The target is the iron-sulfur cluster assembly protein CyaY from Betaproteobacteria: MNPNNSAVETIDDKQFYQLGSNLLHSIEVALESADDELDLDLDVERQGGNVINIRFRDKSVIVVNTQPPLHEIWVAAKSGGYHYRWAGTLAQPLWLDTKTGKELLSDLSEFASTQAGQPIKIELMK

The starting design is a 63-residue minibinder: MSEEEILELLEKIFDELMKLYADTAQNTNNEELLDKLISMMKIIMDLYDDVSEIVARKRRREQ

Co-folded model of the target and the binder:
Amino acid sequence: MNPNNSAVETIDDKQFYQLGSNLLHSIEVALESADDELDLDLDVERQGGNVINIRFRDKSVIVVNTQPPLHEIWVAAKSGGYHYRWAGTLAQPLWLDTKTGKELLSDLSEFASTQAGQPIKIELMK
Amino acid sequence: MSEEEILELLEKIFDELMKLYADTAQNTNNEELLDKLISMMKIIMDLYDDVSEIVARKRRREQ
């Protein structure tokens, strides 16, 4: 019998907060850099350690927030609401959509590109 | 109602707020309305964090 090796690695709360903080910081930096390069007229706002709010020229918003008890990241975009679960390792962070299995930063790049009207790529900071 | 049950309800409320935000943003440019929905999501997250801390403190006190 092949065991299901896709089981999510359990991280503790402290690890989740650190991984989530790094994720939100990476998103912030990537969007501020894109705004500087492309003159997108973005308004990027952090709210505490758990929320980043991104406002686009067309007045739409993307909200990214952490859900610590679930160890999940949730995204509200113009296209809908999305839930991402931890599926990585500490060496290679990975957040996958609970319904589609798509990677969070790839999806977020698509949402941001659509709402900005031009390509934006969001990657983890090194 | 337990704190864990409260957390489940808050998760459901937040999920519905995300859906409401998306639908509203697709159908209106009313900035005030959209900002209120964003504020509600932020408030729910704050409450969620507070209840989560209550659970964590109880667990530590009970050993």

The site is a face of the target's β-sheet, including Val61, Val63, Asn65, Trp74 and Ala76, bordered by a short helix at Pro68 to Leu70 and a loop at Lys78 and Ser79. The binder lays two helices across it. Every structure and outcome here is computed, and none has been measured. Each candidate carries substitutions in the current lead, the best binder so far, which is initially the starting design.

The first candidate changes Glu31 to Leu in helix 2, where the glutamate forms a salt bridge with target Lys59. It is predicted to bind worse. No reliable placement on the target emerges, so new contacts cannot be read, but losing the charge pair is a plausible cause.

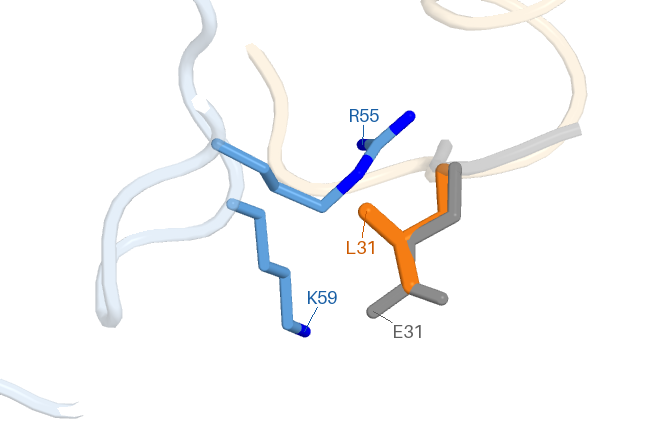
Glu31 to Leu beside target Arg55 and Lys59, with the old side chain gray, the new one orange and target residues blue. Only one of the repeated predictions is pictured each time, with dashes for its possible hydrogen bonds; the text follows the consensus of the predictions, so the two can differ.

Ala22 to Arg, in helix 1, comes with Glu31 to Lys. The alanine rests on target Gly80, and the glutamate pairs with target Lys59. Predicted affinity falls, and the binder's position is uncertain. Arginine may crowd the target backbone and lysine may repel the nearby positive charges, but their effects cannot be separated.

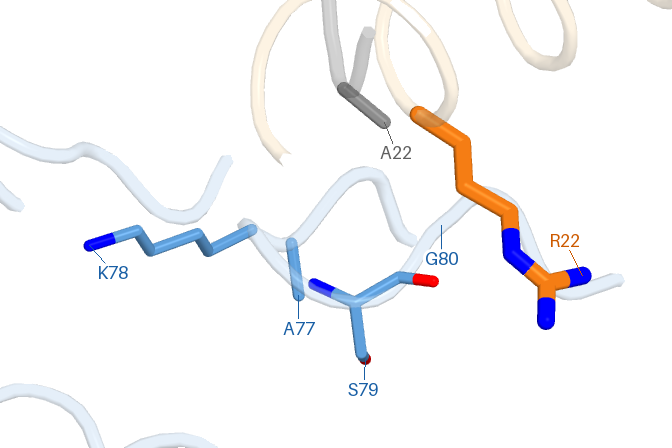
Ala22 to Arg beside target Ala77 to Gly80.

The next candidate changes Glu11 to Ile in helix 1 and Met45 to His in helix 2. The glutamate lies against target Leu70 and Trp74, the methionine against target Asn65. The pair is predicted to boost binding greatly and becomes the current lead. Ile11 meets target Pro69 and Trp74, while His45 meets target Gln47 and Val51. Binder Met18 gains contact with target Val75, and binder Asp49 loses its hydrogen bond to target Asn50. Replacing a charge on a hydrophobic patch probably helps, though neither substitution is tested alone.

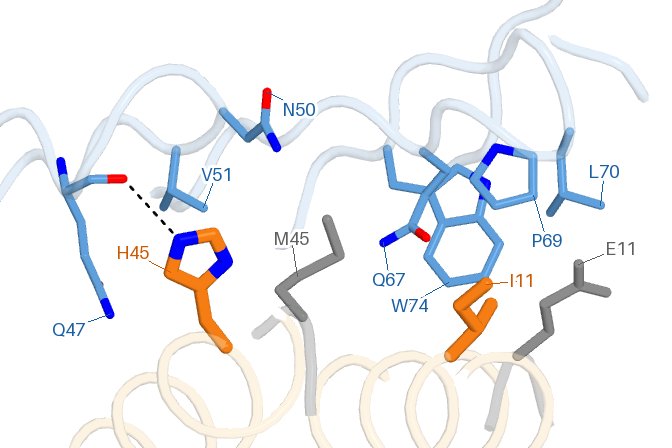
Met45 to His and Glu11 to Ile, with target Gln47, Val51, Pro69, Leu70 and Trp74.

Four substitutions come together: Phe14 to Leu, Ala22 to Lys, Glu31 to Asp and Tyr48 to Glu. On the target, the phenylalanine covers Asn65 and Trp74, the alanine touches Gly80, the glutamate lies along Lys59, and the tyrosine grazes Pro68 and Pro69. This candidate is far inferior by the score. Lys22 still touches target Gly80, but Leu14 only brushes target Asn65 and Gln67, Glu48 hardly reaches that glutamine, and Asp31 has no lasting partner. Binder His45 and Asp46 also let go of target Gln47. The shorter side chains may leave the interface underpacked.

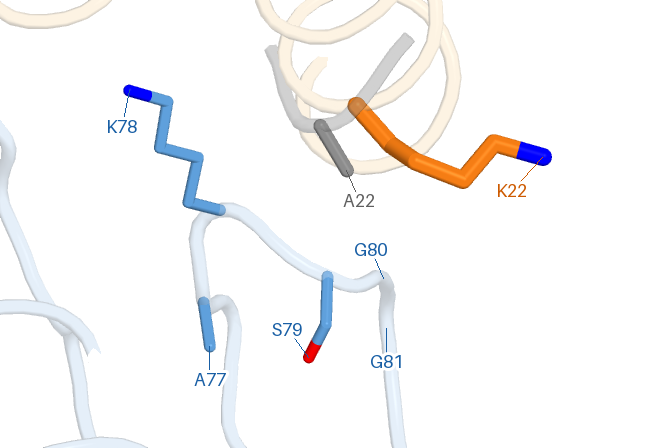
Ala22 to Lys beside target Ala77 to Gly81.

Within helix 1, a candidate changes Ile11 to Leu, Ala22 to Ser and Gln26 to Arg. The old residues contact, respectively, target Pro69 and Trp74, target Gly80, and the backbone of target Lys78 and Ser79. The set is predicted to diminish binding. Leu11 shifts to target Leu70, Ser22 adds hydrogen bonds to the backbone of target Ala77 and Gly80, and Arg26 keeps the glutamine's bonds. The backbone of binder Lys42 loses its bond to target Gln47. These contacts do not clearly explain the decline.

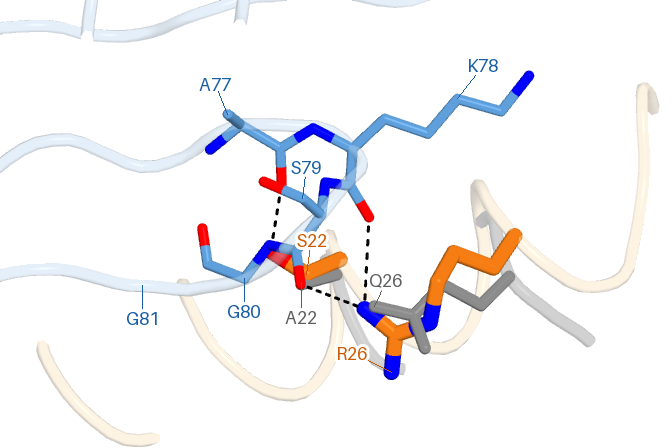
Ala22 to Ser and Gln26 to Arg along target Ala77 to Gly81.

Another candidate combines Phe14 to Leu, Glu31 to Phe and His45 to Tyr. In the current lead these positions touch target Asn65 and Trp74, target Lys59, and target Gln47 and Val51. Predicted affinity drops sharply. All three still reach the target: the leucine at Trp74, the phenylalanine at Lys59, and the tyrosine at Val51 and Asn65. Losing the ring at binder position 14 or the negative charge at 31 could be responsible.

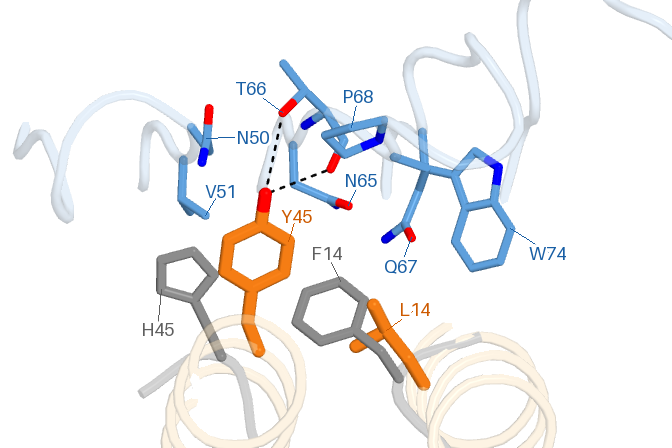
His45 to Tyr and Phe14 to Leu, with target Val51, Asn65 and Trp74.

Next come Phe14 to His, Ile38 to Val and Lys42 to His. The phenylalanine sits on target Asn65 and Trp74 and the isoleucine on target Val61, while the lysine pairs with target Glu45 and contacts target Gln47. The combination is predicted to be advantageous, and all three are carried forward. His14 stays on target Trp74 and hydrogen bonds to target Gln67. Val38 touches target Val61 and Val63, and His42 bonds to target Gln47 and Asn53 while resting on target Val63. Histidine may suit this partly polar sheet because it offers both a flat ring and hydrogen bonding, although credit cannot be divided among the three.

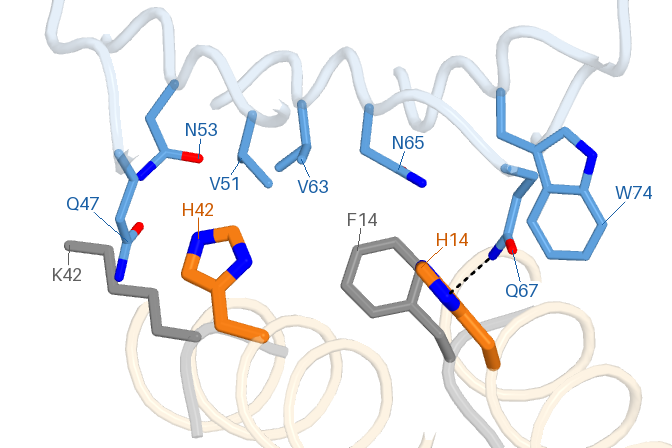
Lys42 to His and Phe14 to His, with target Gln47, Asn53, Val63, Gln67 and Trp74.

Asp49 to Met alters a helix 2 residue that now has no stable partner on the target. Predicted affinity rises, and the substitution joins the current lead. Met49 lies against target Pro68, and binder Tyr48 gains a hydrogen bond to target Gln67, though binder Val38 slips off target Val63. Since this substitution is made alone, the gain belongs to it, probably because a flexible nonpolar chain covers a proline ring that aspartate leaves unused.

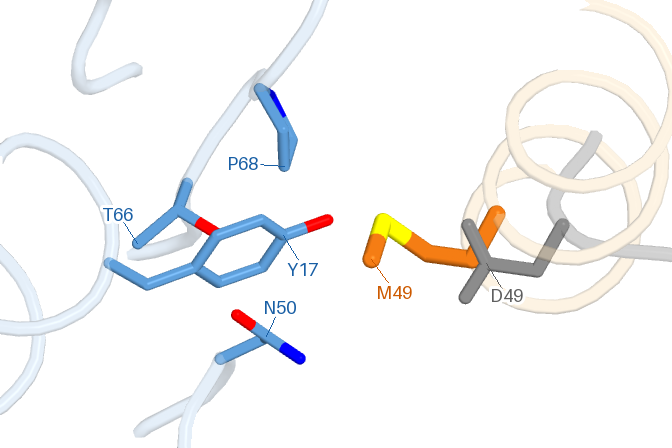
Asp49 to Met near target Tyr17, Asn50, Thr66 and Pro68.

Met18 to Phe is paired with Asn29 to Arg. The methionine, in helix 1, nestles among target Trp74, Ala76 and Gly81, and the asparagine, in the binder's loop, skims target Asp58. The pair is predicted to be damaging. Phe18 keeps those partners and adds target Val75, binder His14 gains a bond to target Asn65, and Arg29 finds no regular contact. More contacts need not mean a better fit, and the rigid ring may adapt less well than methionine.

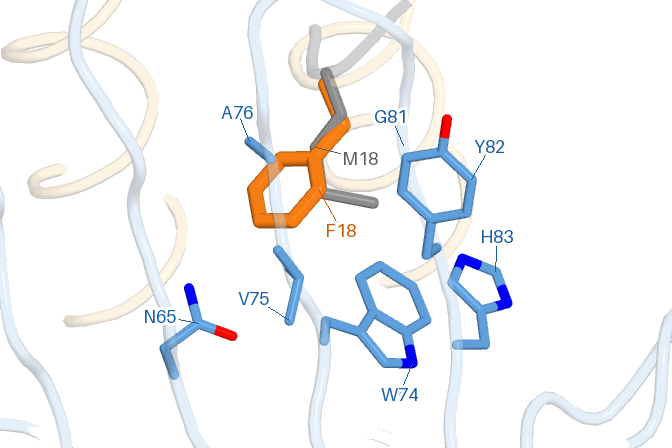
Met18 to Phe among target Trp74, Val75, Ala76 and Gly81.

A further candidate makes Ile11 to Met, Ala22 to Gly and Ser52 to Asn. The isoleucine now touches target Leu70 and Trp74, the alanine target Gly80, and the serine target Pro69. These are predicted to be tolerated, with about the same result, and the current lead stays. Met11 and Asn52 keep their predecessors' partners, Gly22 makes only faint contact, and binder Met49 adds target Asn50. Position 11 appears to accept more than one nonpolar shape.

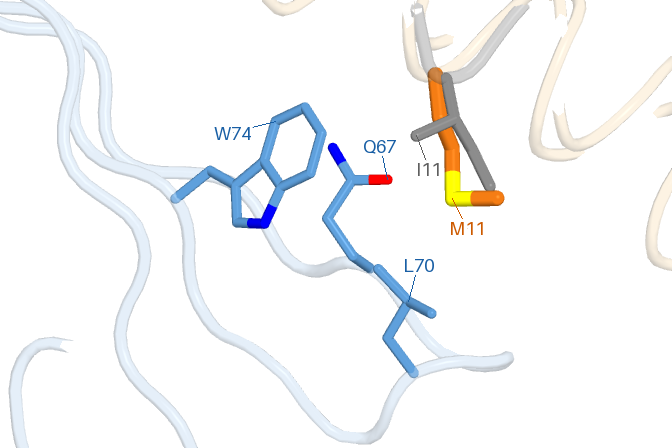
Ile11 to Met beside target Gln67, Leu70 and Trp74.

Asp15 to Asn, Ala22 to Leu, His42 to Asn and Tyr48 to Ile are tried together. On the target, the aspartate bonds to His83 and touches Trp74, the alanine meets Gly80, the histidine bonds to Asn53, and the tyrosine engages Gln67 and Pro69. The candidate is predicted to bind much worse, and its modelled arrangement is too uncertain to interpret. Crowding at binder position 22 or disturbed hydrogen bonds are possible causes.

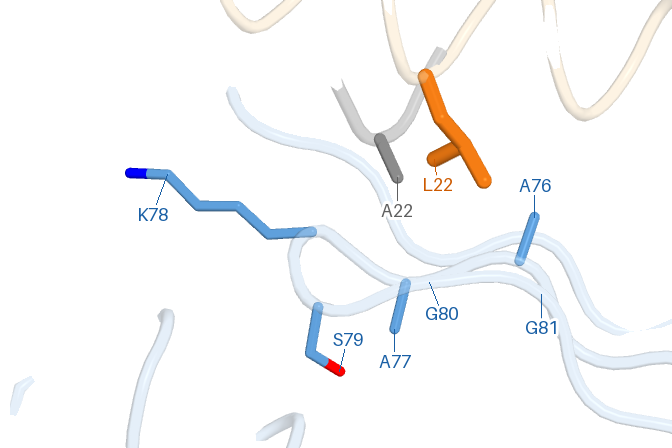
Ala22 to Leu beside target Ala76 to Gly81.

Asp15 to Thr and Met49 to Ile replace the aspartate at target Trp74 and His83 and the methionine at target Pro68. By the score, the result is inferior. Thr15 scarcely reaches either partner, and although Ile49 stays on the proline, binder Tyr48 loses its bond to target Gln67. The missing hydrogen bond to target His83 is a likely contributor.

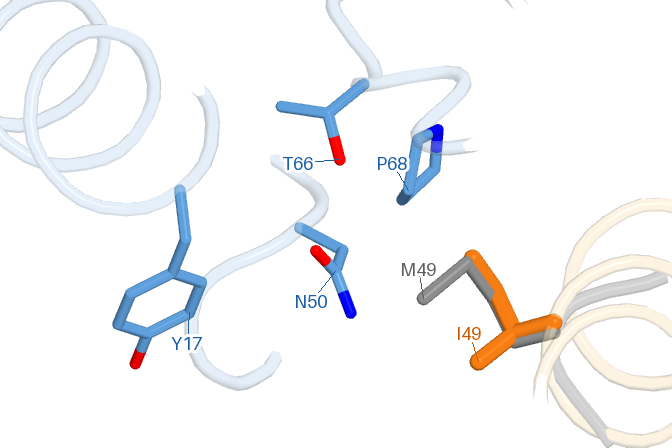
Met49 to Ile near target Tyr17, Asn50, Thr66 and Pro68.

The next candidate carries His14 to Thr, Ala22 to Trp, Gln26 to Pro and His45 to Lys. The old residues engage, in order, target Gln67 and Trp74, target Gly80, target Lys78, and target Asn65 and the Thr66 backbone. Predicted affinity falls steeply, with no dependable model of the complex. Proline may distort helix 1 and cannot supply glutamine's hydrogen bond, while tryptophan may be too bulky for the alanine's place.

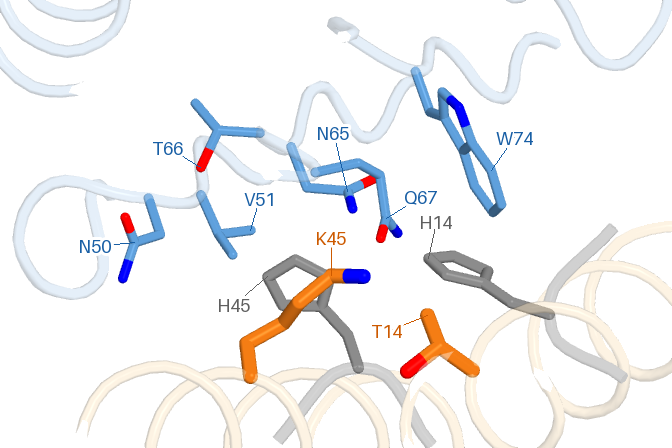
His45 to Lys and His14 to Thr, with target Asn65, Thr66, Gln67 and Trp74.

Ser39 to Asp changes a helix 2 residue with no persistent target contact. Predicted binding is essentially unchanged, and the substitution is not kept. Asp39 also stays clear of the target, which probably explains the indifference, although binder Ala25 loses contact with target Lys78.

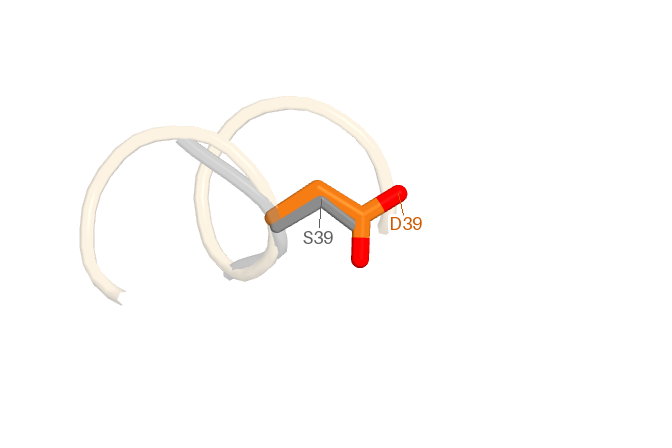
Ser39 to Asp, with no target residue near enough to draw.

Met18 to Leu and Met49 to Gln replace one methionine on target Trp74, Ala76 and Gly81 and another on target Pro68. Together they are predicted to be severely damaging. Leu18 retains the same partners, but Gln49 only grazes target Asn50 and Pro68, and target Pro69 loses binder Ser52 while gaining binder Ile11. Weaker nonpolar cover of the prolines may matter, and a poorer fit of the branched leucine cannot be excluded.

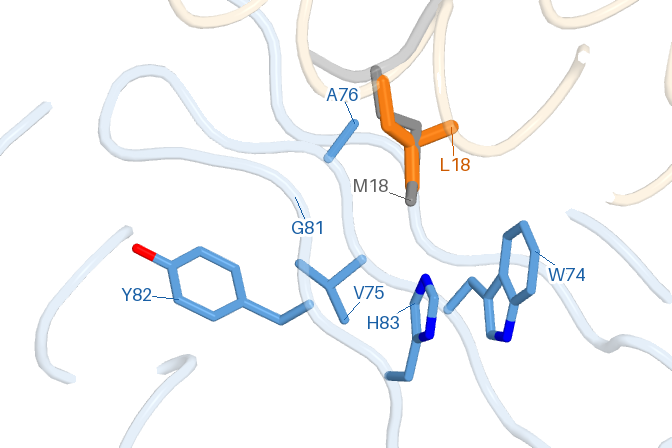
Met18 to Leu among target Trp74, Ala76 and Gly81.

Another candidate combines Ile11 to Leu, Met40 to Ala, Tyr48 to Ile and Ser52 to Thr. The isoleucine touches target Leu70 and Trp74, and the methionine has no settled target contact. The tyrosine bonds to target Gln67 and, like the serine, touches target Pro69. This candidate is predicted to bind better and becomes the current lead. Leu11 keeps both partners, Ala40 stays off the interface, and Ile48 and Thr52 rest on target Pro69. Binder His45 adds target Val51, and binder Met49 adds target Asn50. Aliphatic packing around the proline may compensate for the lost hydrogen bond. Leu11 and Ile48 each appear in an earlier losing candidate, so a poor combination does not condemn every member.

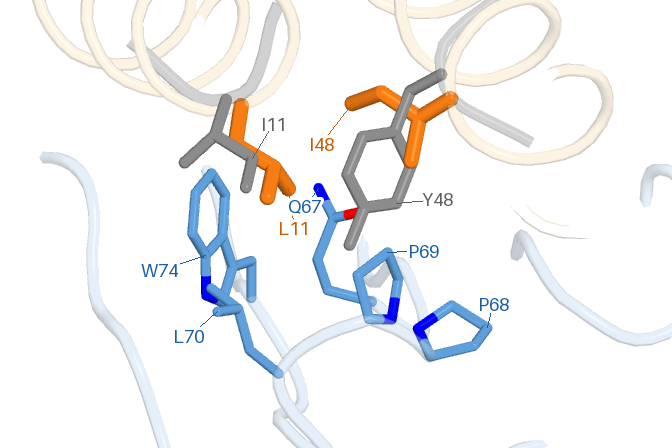
Ile11 to Leu and Tyr48 to Ile, with target Gln67 to Leu70 and Trp74.

This is the best design overall, predicted to bind far better than the start: MSEEEILELLLKIHDELMKLYADTAQNTNNEELLDKLVSAMHIIHDLIMDVTEIVARKRRREQ

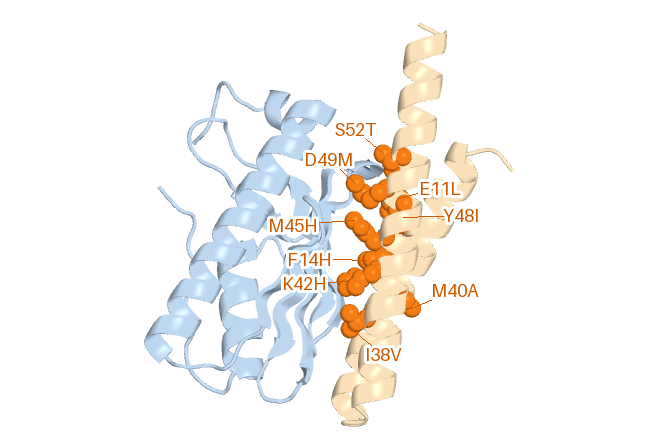
The final complex, with the target pale blue, the binder pale orange and side chains that differ from the start as orange spheres.

The predictions favor a binder that covers the target's exposed nonpolar groups. That means Leu, Ile or Met at binder position 11 for target Leu70 and Trp74, and Met18 for target Trp74, Ala76 and Gly81. Binder Met49, the one gain shown in isolation, covers target Pro68, while binder Leu7, Ile48 and Thr52 surround target Pro69. On the sheet, binder Tyr21 and Val38 cover target Val61, and binder Met41 meets target Ala76.

For the polar surface, the predictions favor binder histidines at 14, 42 and 45, bonding to target Gln67, Asn53 and the Thr66 backbone. They also favor keeping binder Asp15 for target His83, binder Gln26 for the backbone of target Lys78, and the binder's acidic Glu31 and Asp35 near target Arg55 and Lys59. Removing the charge at binder position 31 is best avoided. Other cautions rest on combined substitutions and are less certain: anything larger than alanine at 22, leucine at 14, replacements for Met18, and a polar residue at 49.